The target is a bacterial DUF192 domain-containing protein.

Target sequence: MRIRQHSRSFILLLAVGLLACSGCREHKTAQPSPAASVESRPGRTAVTIGPARLWVEVVDDEPSRAQGLMFRRELPDDEGMLFVFERPQPLSFWMRNTYLPLDIAFLTDELRVLNIEAMRPLDEGPRYRSRGLARYAVETNQGWFKRNGVKPGDTLSFR

Starting binder sequence: MTEEEKLFKLFDKALDKVEEETGRPPVIPDGFDNEDDYVAFYFYSFDGKRYIVKVPKEEVEKE

This is the structural model for those sequences.
């Protein structure tokens, strides 16, 4: 157990990678032939929020989170932005240099919607805050959550 | 007042302080540390500057 045993836990980085990196999904899809309707969009990730689907740009580092959707002149109605933070915390967003009418949903560490706020373009007065500790936020075109039946309590998944 | 409510009041004060210091803060929350007598809130901005705002807990207990 001494040195020999720990060799198996020796970061098993490579061996583990083999068992998982073989594209484990390569041949074990219990799923039917799903690809017919499945799209991919470069730079976008498909998510499901409650009953609805959205293509999000994921921003998970300081520069990308700070940029957000600023200066964007258009956003497809089925696209949005997913903000990922390092830990749950109070969040506050604002609409500086943001021309698009947006809504924002704040989500818990468990990807559950806390609150949804409508944000006015270029309005630096109001702070749009999470109503609880949030780790994620999703911005969409204004009205998207309502039009798509998304409400507080709904969950986000990456499928 | 609950601890979470207190945290959010302290957070609002931290936002006030960083806005006052920066003029118009394009700052993003970057976590917090809850200490005995204060909470330290962390922020960053577009230009990579970081801000630490320590808010004494007594500021919300008296208000």

All structures and binding changes described here were computed by a model that assesses predicted interfaces, and none was measured.

## Trial 1: Asp30Asn and Phe32Tyr

Introducing Asp30Asn and Phe32Tyr into the binder's first strand gave a predicted gain. Asp30 had sat near the target's similarly charged Glu62, whereas neutral Asn30 hydrogen-bonded to it and made a backbone hydrogen bond to target Gln89. Tyr32 kept phenylalanine's backbone hydrogen bond to target Arg87 and its packing against Gln89 and Pro90. Relief of repulsion is a plausible explanation, although neither substitution was tested alone. This variant became the parent sequence.

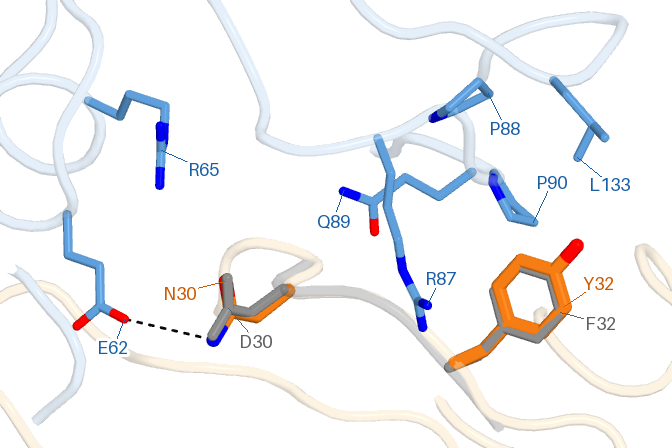
Asp30Asn and Phe32Tyr, with old side chains in gray, new ones in orange, and target residues including Glu62, Arg87 and Gln89 in blue. Throughout, dashed lines are the polar contacts of just the one model drawn; a bond that most other predictions lack is treated as absent in the text.

## Trial 2: Pro26Asp, Val27Leu and Ala40Ser

Combining Pro26Asp and Val27Leu in a loop with Ala40Ser in the second strand ranked lower, so the parent sequence stayed. Position 26 traded contact with target Arg96 for Trp94, position 27 still only grazed the target, and position 40 made no lasting contact. Binder Phe11 also lost its packing against target Leu91. Removing proline may have loosened the loop.

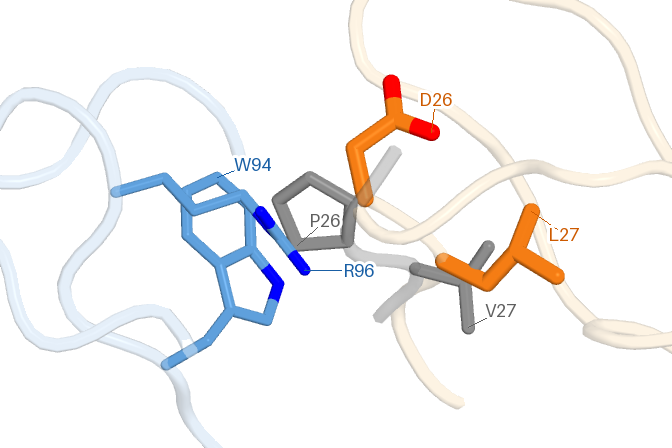
Pro26Asp and Val27Leu beside target Trp94 and Arg96.

## Trial 3: Phe11Arg, Ile28Val and Tyr32Asp

Phe11Arg, Ile28Val and Tyr32Asp produced a large predicted loss and were discarded. In the parent sequence, Phe11 on the first helix covered target Pro90, Leu91 and Ser92, while Ile28 on the first strand met target Ala66 and Phe85. The variant could not be placed reliably, so its contacts are unknown. Replacing two rings around target Pro90 with charged groups probably removed important nonpolar packing.

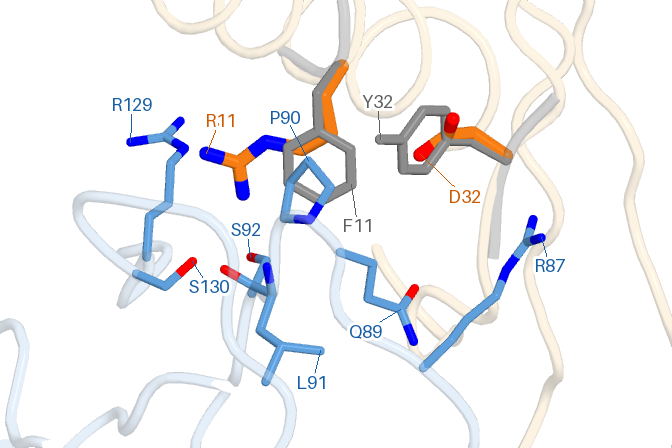
Phe11Arg and Tyr32Asp overlaid on the parent pose, near target Pro90, Leu91 and Ser92.

## Trial 4: Phe8Leu, Pro25Tyr and Ser45Asp

The modelled interface improved with Phe8Leu, Pro25Tyr and Ser45Asp, and all three were carried forward. On the first helix, Leu8 preserved the packing against target Pro90 and Gly132. In the loop, Tyr25 rested against target Arg96, which proline had only brushed, while Asp45 made no stable target contact. Binder Leu15 also gained contact with target Ser92. The added packing may have helped, but no single substitution can be credited.

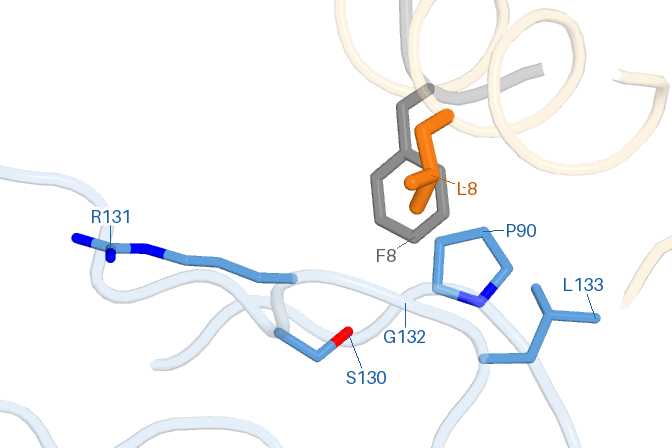
Phe8Leu with target Pro90, Gly132 and Leu133.

## Trial 5: Tyr44Val and Phe46Val

Tyr44Val in the second strand and Phe46Val in the following loop left predicted binding essentially unchanged and were not adopted. Val44 still touched target Glu62 but lost tyrosine's hydrogen bonds to that residue's backbone and to Arg65. Val46 retained target Ala66 and Met70 but not Arg96. New packing, of binder Arg24 against target Trp94 and binder Ile28 against target Arg65 and Phe93, may have compensated.

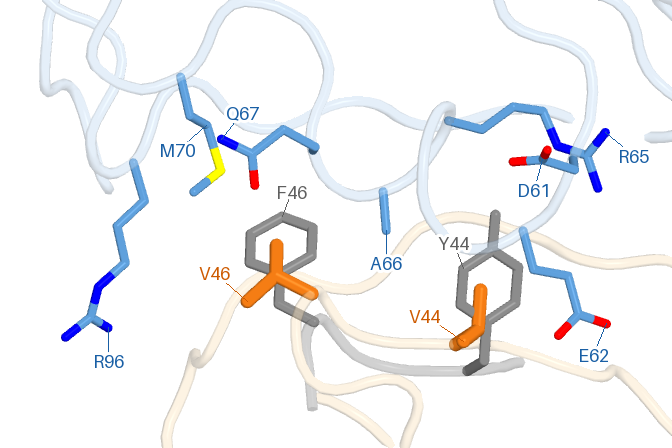
Tyr44Val and Phe46Val near target Glu62, Arg65, Ala66 and Met70.

## Trial 6: Glu19Ala and Phe46Val

Pairing Glu19Ala in the first helix with Phe46Val was predicted to stabilize the complex, and both entered the parent sequence. Position 19 gave up a salt bridge to target Arg127, and position 46 kept only target Ala66. However, binder Val27 gained a backbone hydrogen bond to target Trp94, binder Tyr44 reached Ala66, and binder Leu15 moved from target Arg127 to Arg129. The smaller side chains may have let their neighbors settle more favorably.

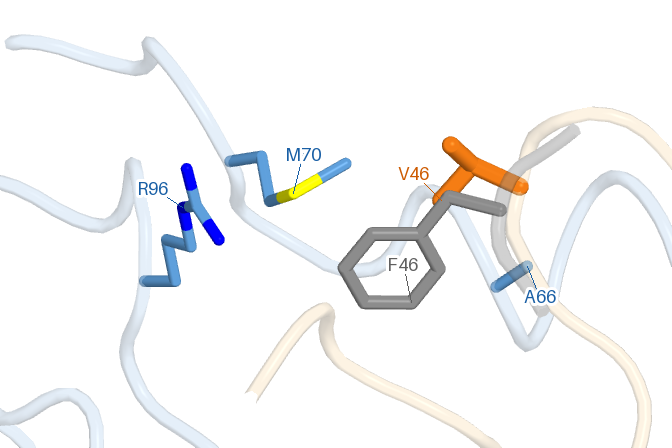
Phe46Val with target Ala66, Met70 and Arg96.

## Trial 7: Glu4Gln and Tyr44Phe

Glu4Gln and Tyr44Phe were predicted to diminish binding and were dropped. Gln4, on the first helix, touched target Leu133 as glutamate had. Lacking the hydroxyl, Phe44 lost the hydrogen bond to target Arg65, and it exchanged contact with Ala66 for Pro63. That bond may contribute, though trial 5 showed that its loss could be tolerated in another setting.

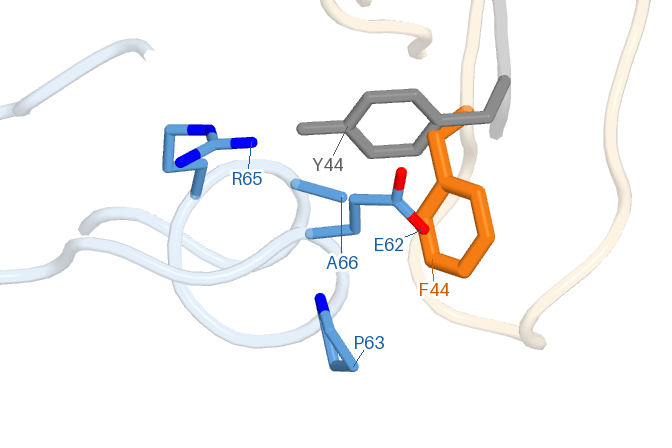
Tyr44Phe among target Glu62, Pro63, Arg65 and Ala66.

## Trial 8: Pro29Ser and Tyr44Thr

With the strand substitutions Pro29Ser and Tyr44Thr, the modelled interface deteriorated, and the parent sequence was kept. Ser29 stayed against target Leu91 and added a hydrogen bond to the Pro90 backbone, but the short Thr44 scarcely reached target Glu62 and Ala66 and no longer bonded to Arg65. The binder's loop gained backbone hydrogen bonds to target Arg96 while losing Pro26's packing and Val27's bond to target Trp94, apparently a poor exchange.

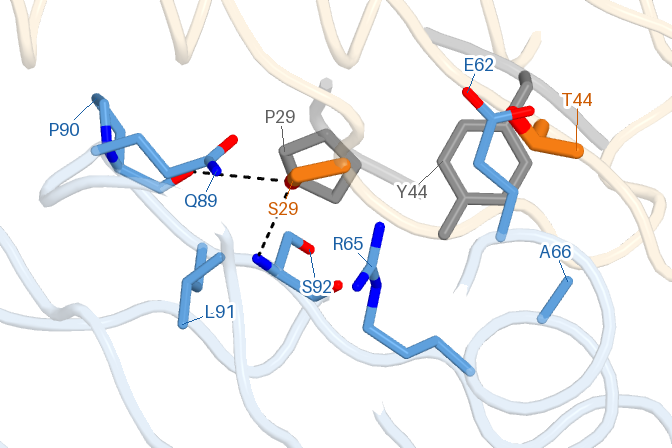
Pro29Ser and Tyr44Thr with target Glu62, Arg65, Pro90 and Leu91.

## Trial 9: Ala19Val and Val27Ile

The variant carrying Ala19Val and Val27Ile ranked lower and was set aside. Val19 made fuller contact with target Trp94 than alanine had, but Ile27 lost the backbone hydrogen bond to that residue and only skimmed it. The binder's pose shifted, suggesting that the extra bulk around the tryptophan was hard to accommodate.

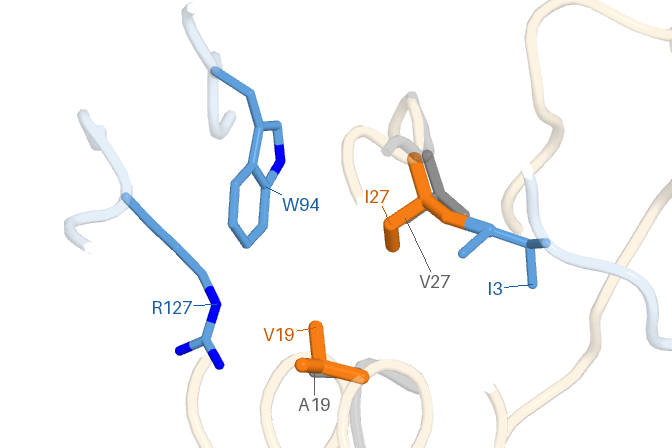
Ala19Val and Val27Ile near target Trp94 and Arg127, with the old binder overlaid on the new pose.

## Trial 10: Tyr25Ala and Pro29His

Tyr25Ala and Pro29His brought a large predicted loss, and neither was retained. Position 25 touched target Trp94 and Arg96 only lightly, both before and after. His29 left target Leu91 for Gln89 and a hydrogen bond to the Pro90 backbone. Elsewhere, binder Pro26 lost its packing against Trp94, and binder Tyr44 its bond to target Arg65. Proline's compact, rigid ring may hold this strand in a shape that histidine cannot.

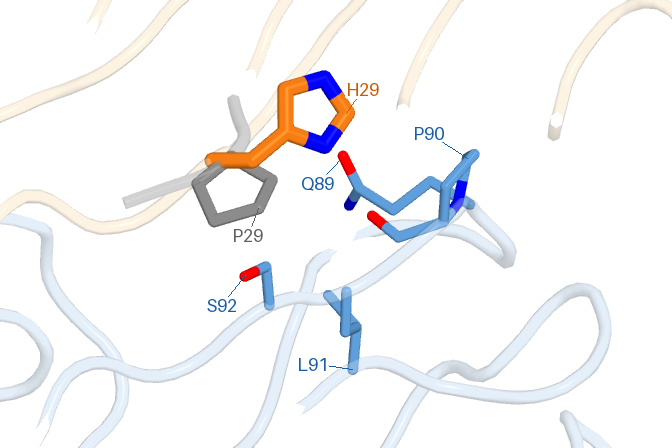
Pro29His beside target Gln89, Pro90, Leu91 and Ser92.

## Trial 11: Pro29Thr and Val46Leu

Pro29Thr with Val46Leu was predicted to destabilize the complex, leaving the parent sequence in place. Thr29 still met target Leu91, and the longer Leu46 added contact with target Trp94. Binder Ile28 also gained Trp94 but lost target Phe85. Disturbed packing along the first strand may have outweighed the additions, including a salt bridge from binder Asp33 to target Arg87.

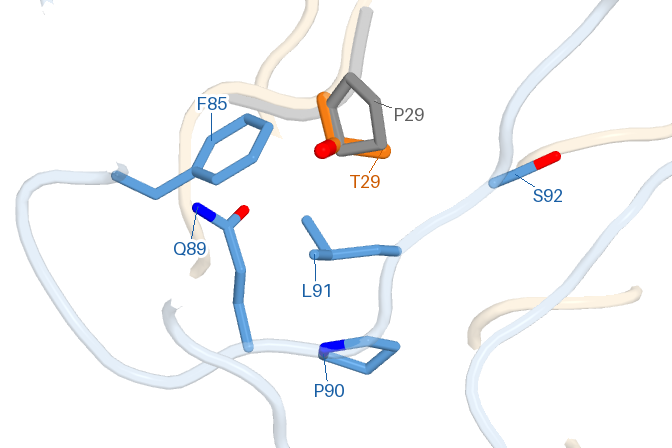
Pro29Thr near target Phe85, Pro90 and Leu91.

## Trial 12: Glu4Trp, Leu8Glu and Val27Met

Together, Glu4Trp, Leu8Glu and Val27Met ranked lower and were not kept. Trp4 spread beyond target Leu133 onto Pro90, Arg131 and Gly132, but Glu8 lost leucine's contacts with Pro90 and Gly132, a patch likely ill suited to a charge. Met27 also lacked the backbone hydrogen bond to target Trp94.

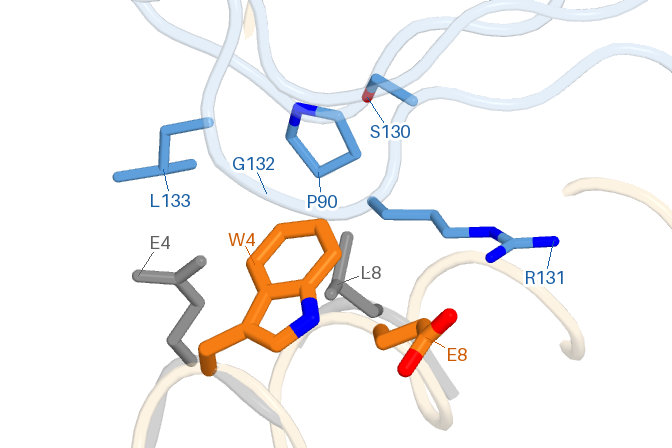
Glu4Trp and Leu8Glu with target Pro90, Arg131, Gly132 and Leu133.

## Trial 13: Leu8Phe, Ala19Gly and Tyr44Gln

Leu8Phe, Ala19Gly and Tyr44Gln gave a predicted loss and were discarded. Phe8 picked up target Leu133 as binder Glu4 lost it, and Gly19 no longer brushed target Trp94. Gln44 hydrogen-bonded to target Glu62 instead of Arg65 and lost contact with Ala66. Glycine's flexibility may also have weakened the helix, but these effects cannot be separated.

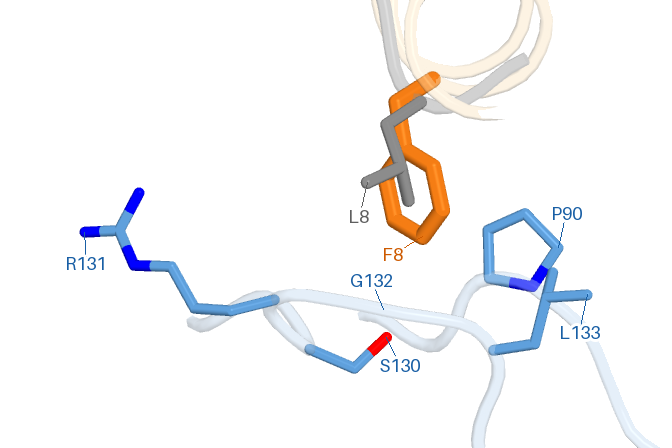
Leu8Phe beside target Pro90, Gly132 and Leu133.

## Trial 14: Phe11Tyr, Val27Phe and Tyr32Val

The combination of Phe11Tyr, Val27Phe and Tyr32Val ranked far lower and was dropped. No dependable pose emerged, so new contacts cannot explain the result. The substitutions altered both binder rings that lay against target Pro90, along with the residue bonded to target Trp94, possibly disrupting several anchors at once.

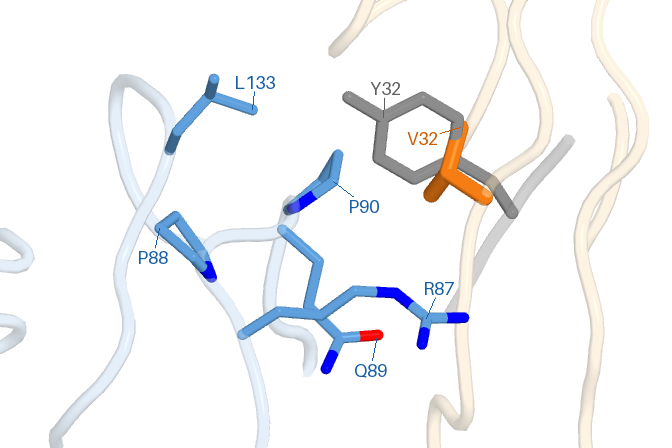
Tyr32Val with target Arg87, Gln89 and Pro90.

## Trial 15: Leu7Val and Leu8Phe

Leu7Val and Leu8Phe, neighbors on the first helix, were predicted to diminish binding sharply, so the parent sequence stood. Both positions still touched target Pro90, and Phe8 added Leu133. Binder Asp12 and Tyr32 lost packing against target Arg129 and Arg87, respectively, but such modest changes do not readily explain so large an effect.

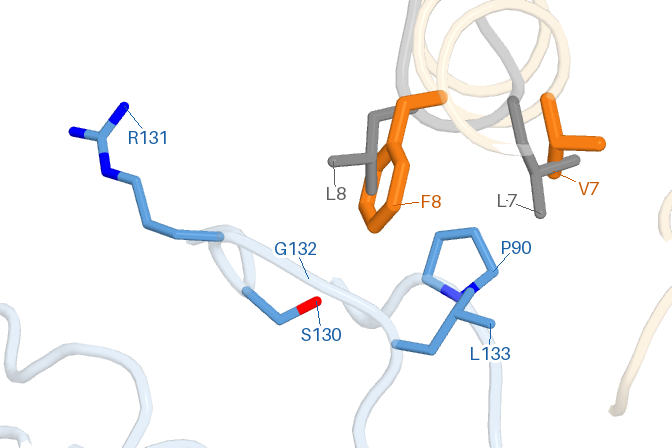
Leu7Val and Leu8Phe near target Pro90, Gly132 and Leu133.

## Trial 16: Pro26Gln, Glu35Lys and Lys62Asn

The binder loop substitutions Pro26Gln, Glu35Lys and Lys62Asn were predicted to boost binding and were carried forward. Gln26 kept proline's packing against target Trp94 and Arg96 and added a hydrogen bond to the backbone of target Glu124. Its long, neutral side chain may suit this site better than the aspartate of trial 2, and proline was evidently not essential. Binder positions 35 and 62 made no persistent target contact, although indirect contributions remain possible.

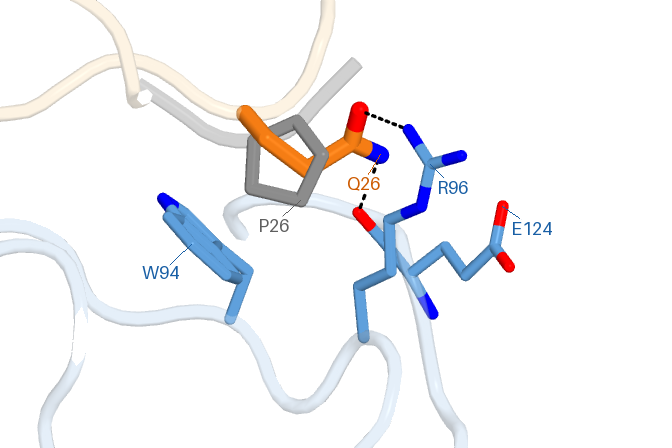
Pro26Gln with target Trp94, Arg96 and Glu124.

## Trial 17: Asp12Ala, Tyr32Ser and Arg50Tyr

Asp12Ala, Tyr32Ser and Arg50Tyr caused a large predicted loss and were not adopted. Asp12 on the first helix and Arg50 on the third strand had formed salt bridges with target Arg129 and Glu62, respectively. The variant's position on the target was uncertain, plausibly because both charge pairs disappeared along with the Tyr32 ring.

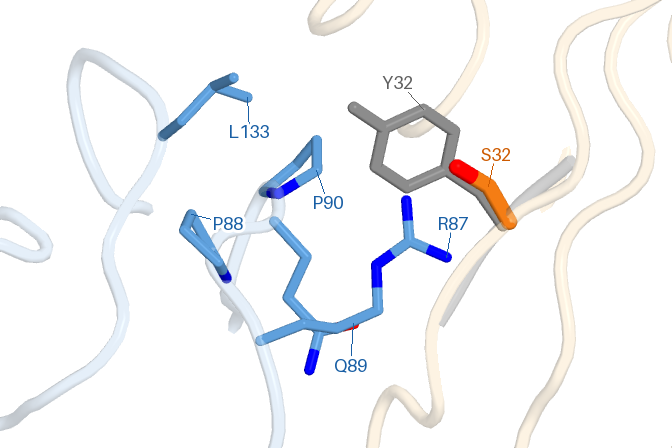
Tyr32Ser overlaid on the parent pose, beside target Arg87, Gln89 and Pro90.

## The final design and what the target favors

The best design came from trial 16 and ranked far higher than the start, with a confidently predicted interface. It carried Phe8Leu, Glu19Ala, Pro25Tyr, Pro26Gln, Asp30Asn, Phe32Tyr, Glu35Lys, Ser45Asp, Phe46Val and Lys62Asn.

Final binder sequence: MTEEEKLLKLFDKALDKVAEETGRYQVIPNGYDNKDDYVAFYFYDVDGKRYIVKVPKEEVENE

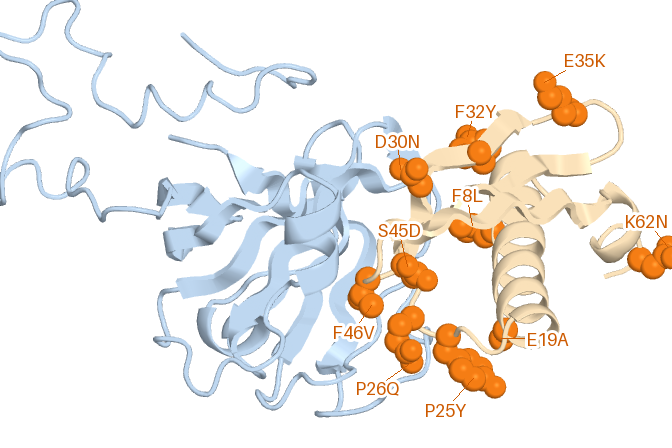
The final complex, with the target in pale blue, the binder in pale orange, and side chains that differ from the start as orange spheres.

Because substitutions always came in groups, preferences at single positions are inferences. The predictions favor surrounding target Pro90 with leucines at binder positions 7 and 8, phenylalanine at 11 and an aromatic ring at 32. They also favor backbone hydrogen bonds from binder Val27, Gly31 and Tyr32 to target Trp94, Gln89 and Arg87, supported by nonpolar packing from binder Ile28 and Pro29.

Around this core, the predictions favor neutral amides at binder positions 26 and 30, small nonpolar side chains at 19 and 46, and tyrosine at 44, although valine was tolerated there in one pairing. Complementary charges complete the interface, with binder Asp12 facing target Arg129 and binder Arg50 facing target Glu62.

The predictions argue against placing an acid beside target Glu62, putting charges on the Pro90 patch, enlarging binder Val27 or replacing binder Pro29. Many variants gained contacts and still ranked lower, so a new contact is most promising when the existing anchors survive.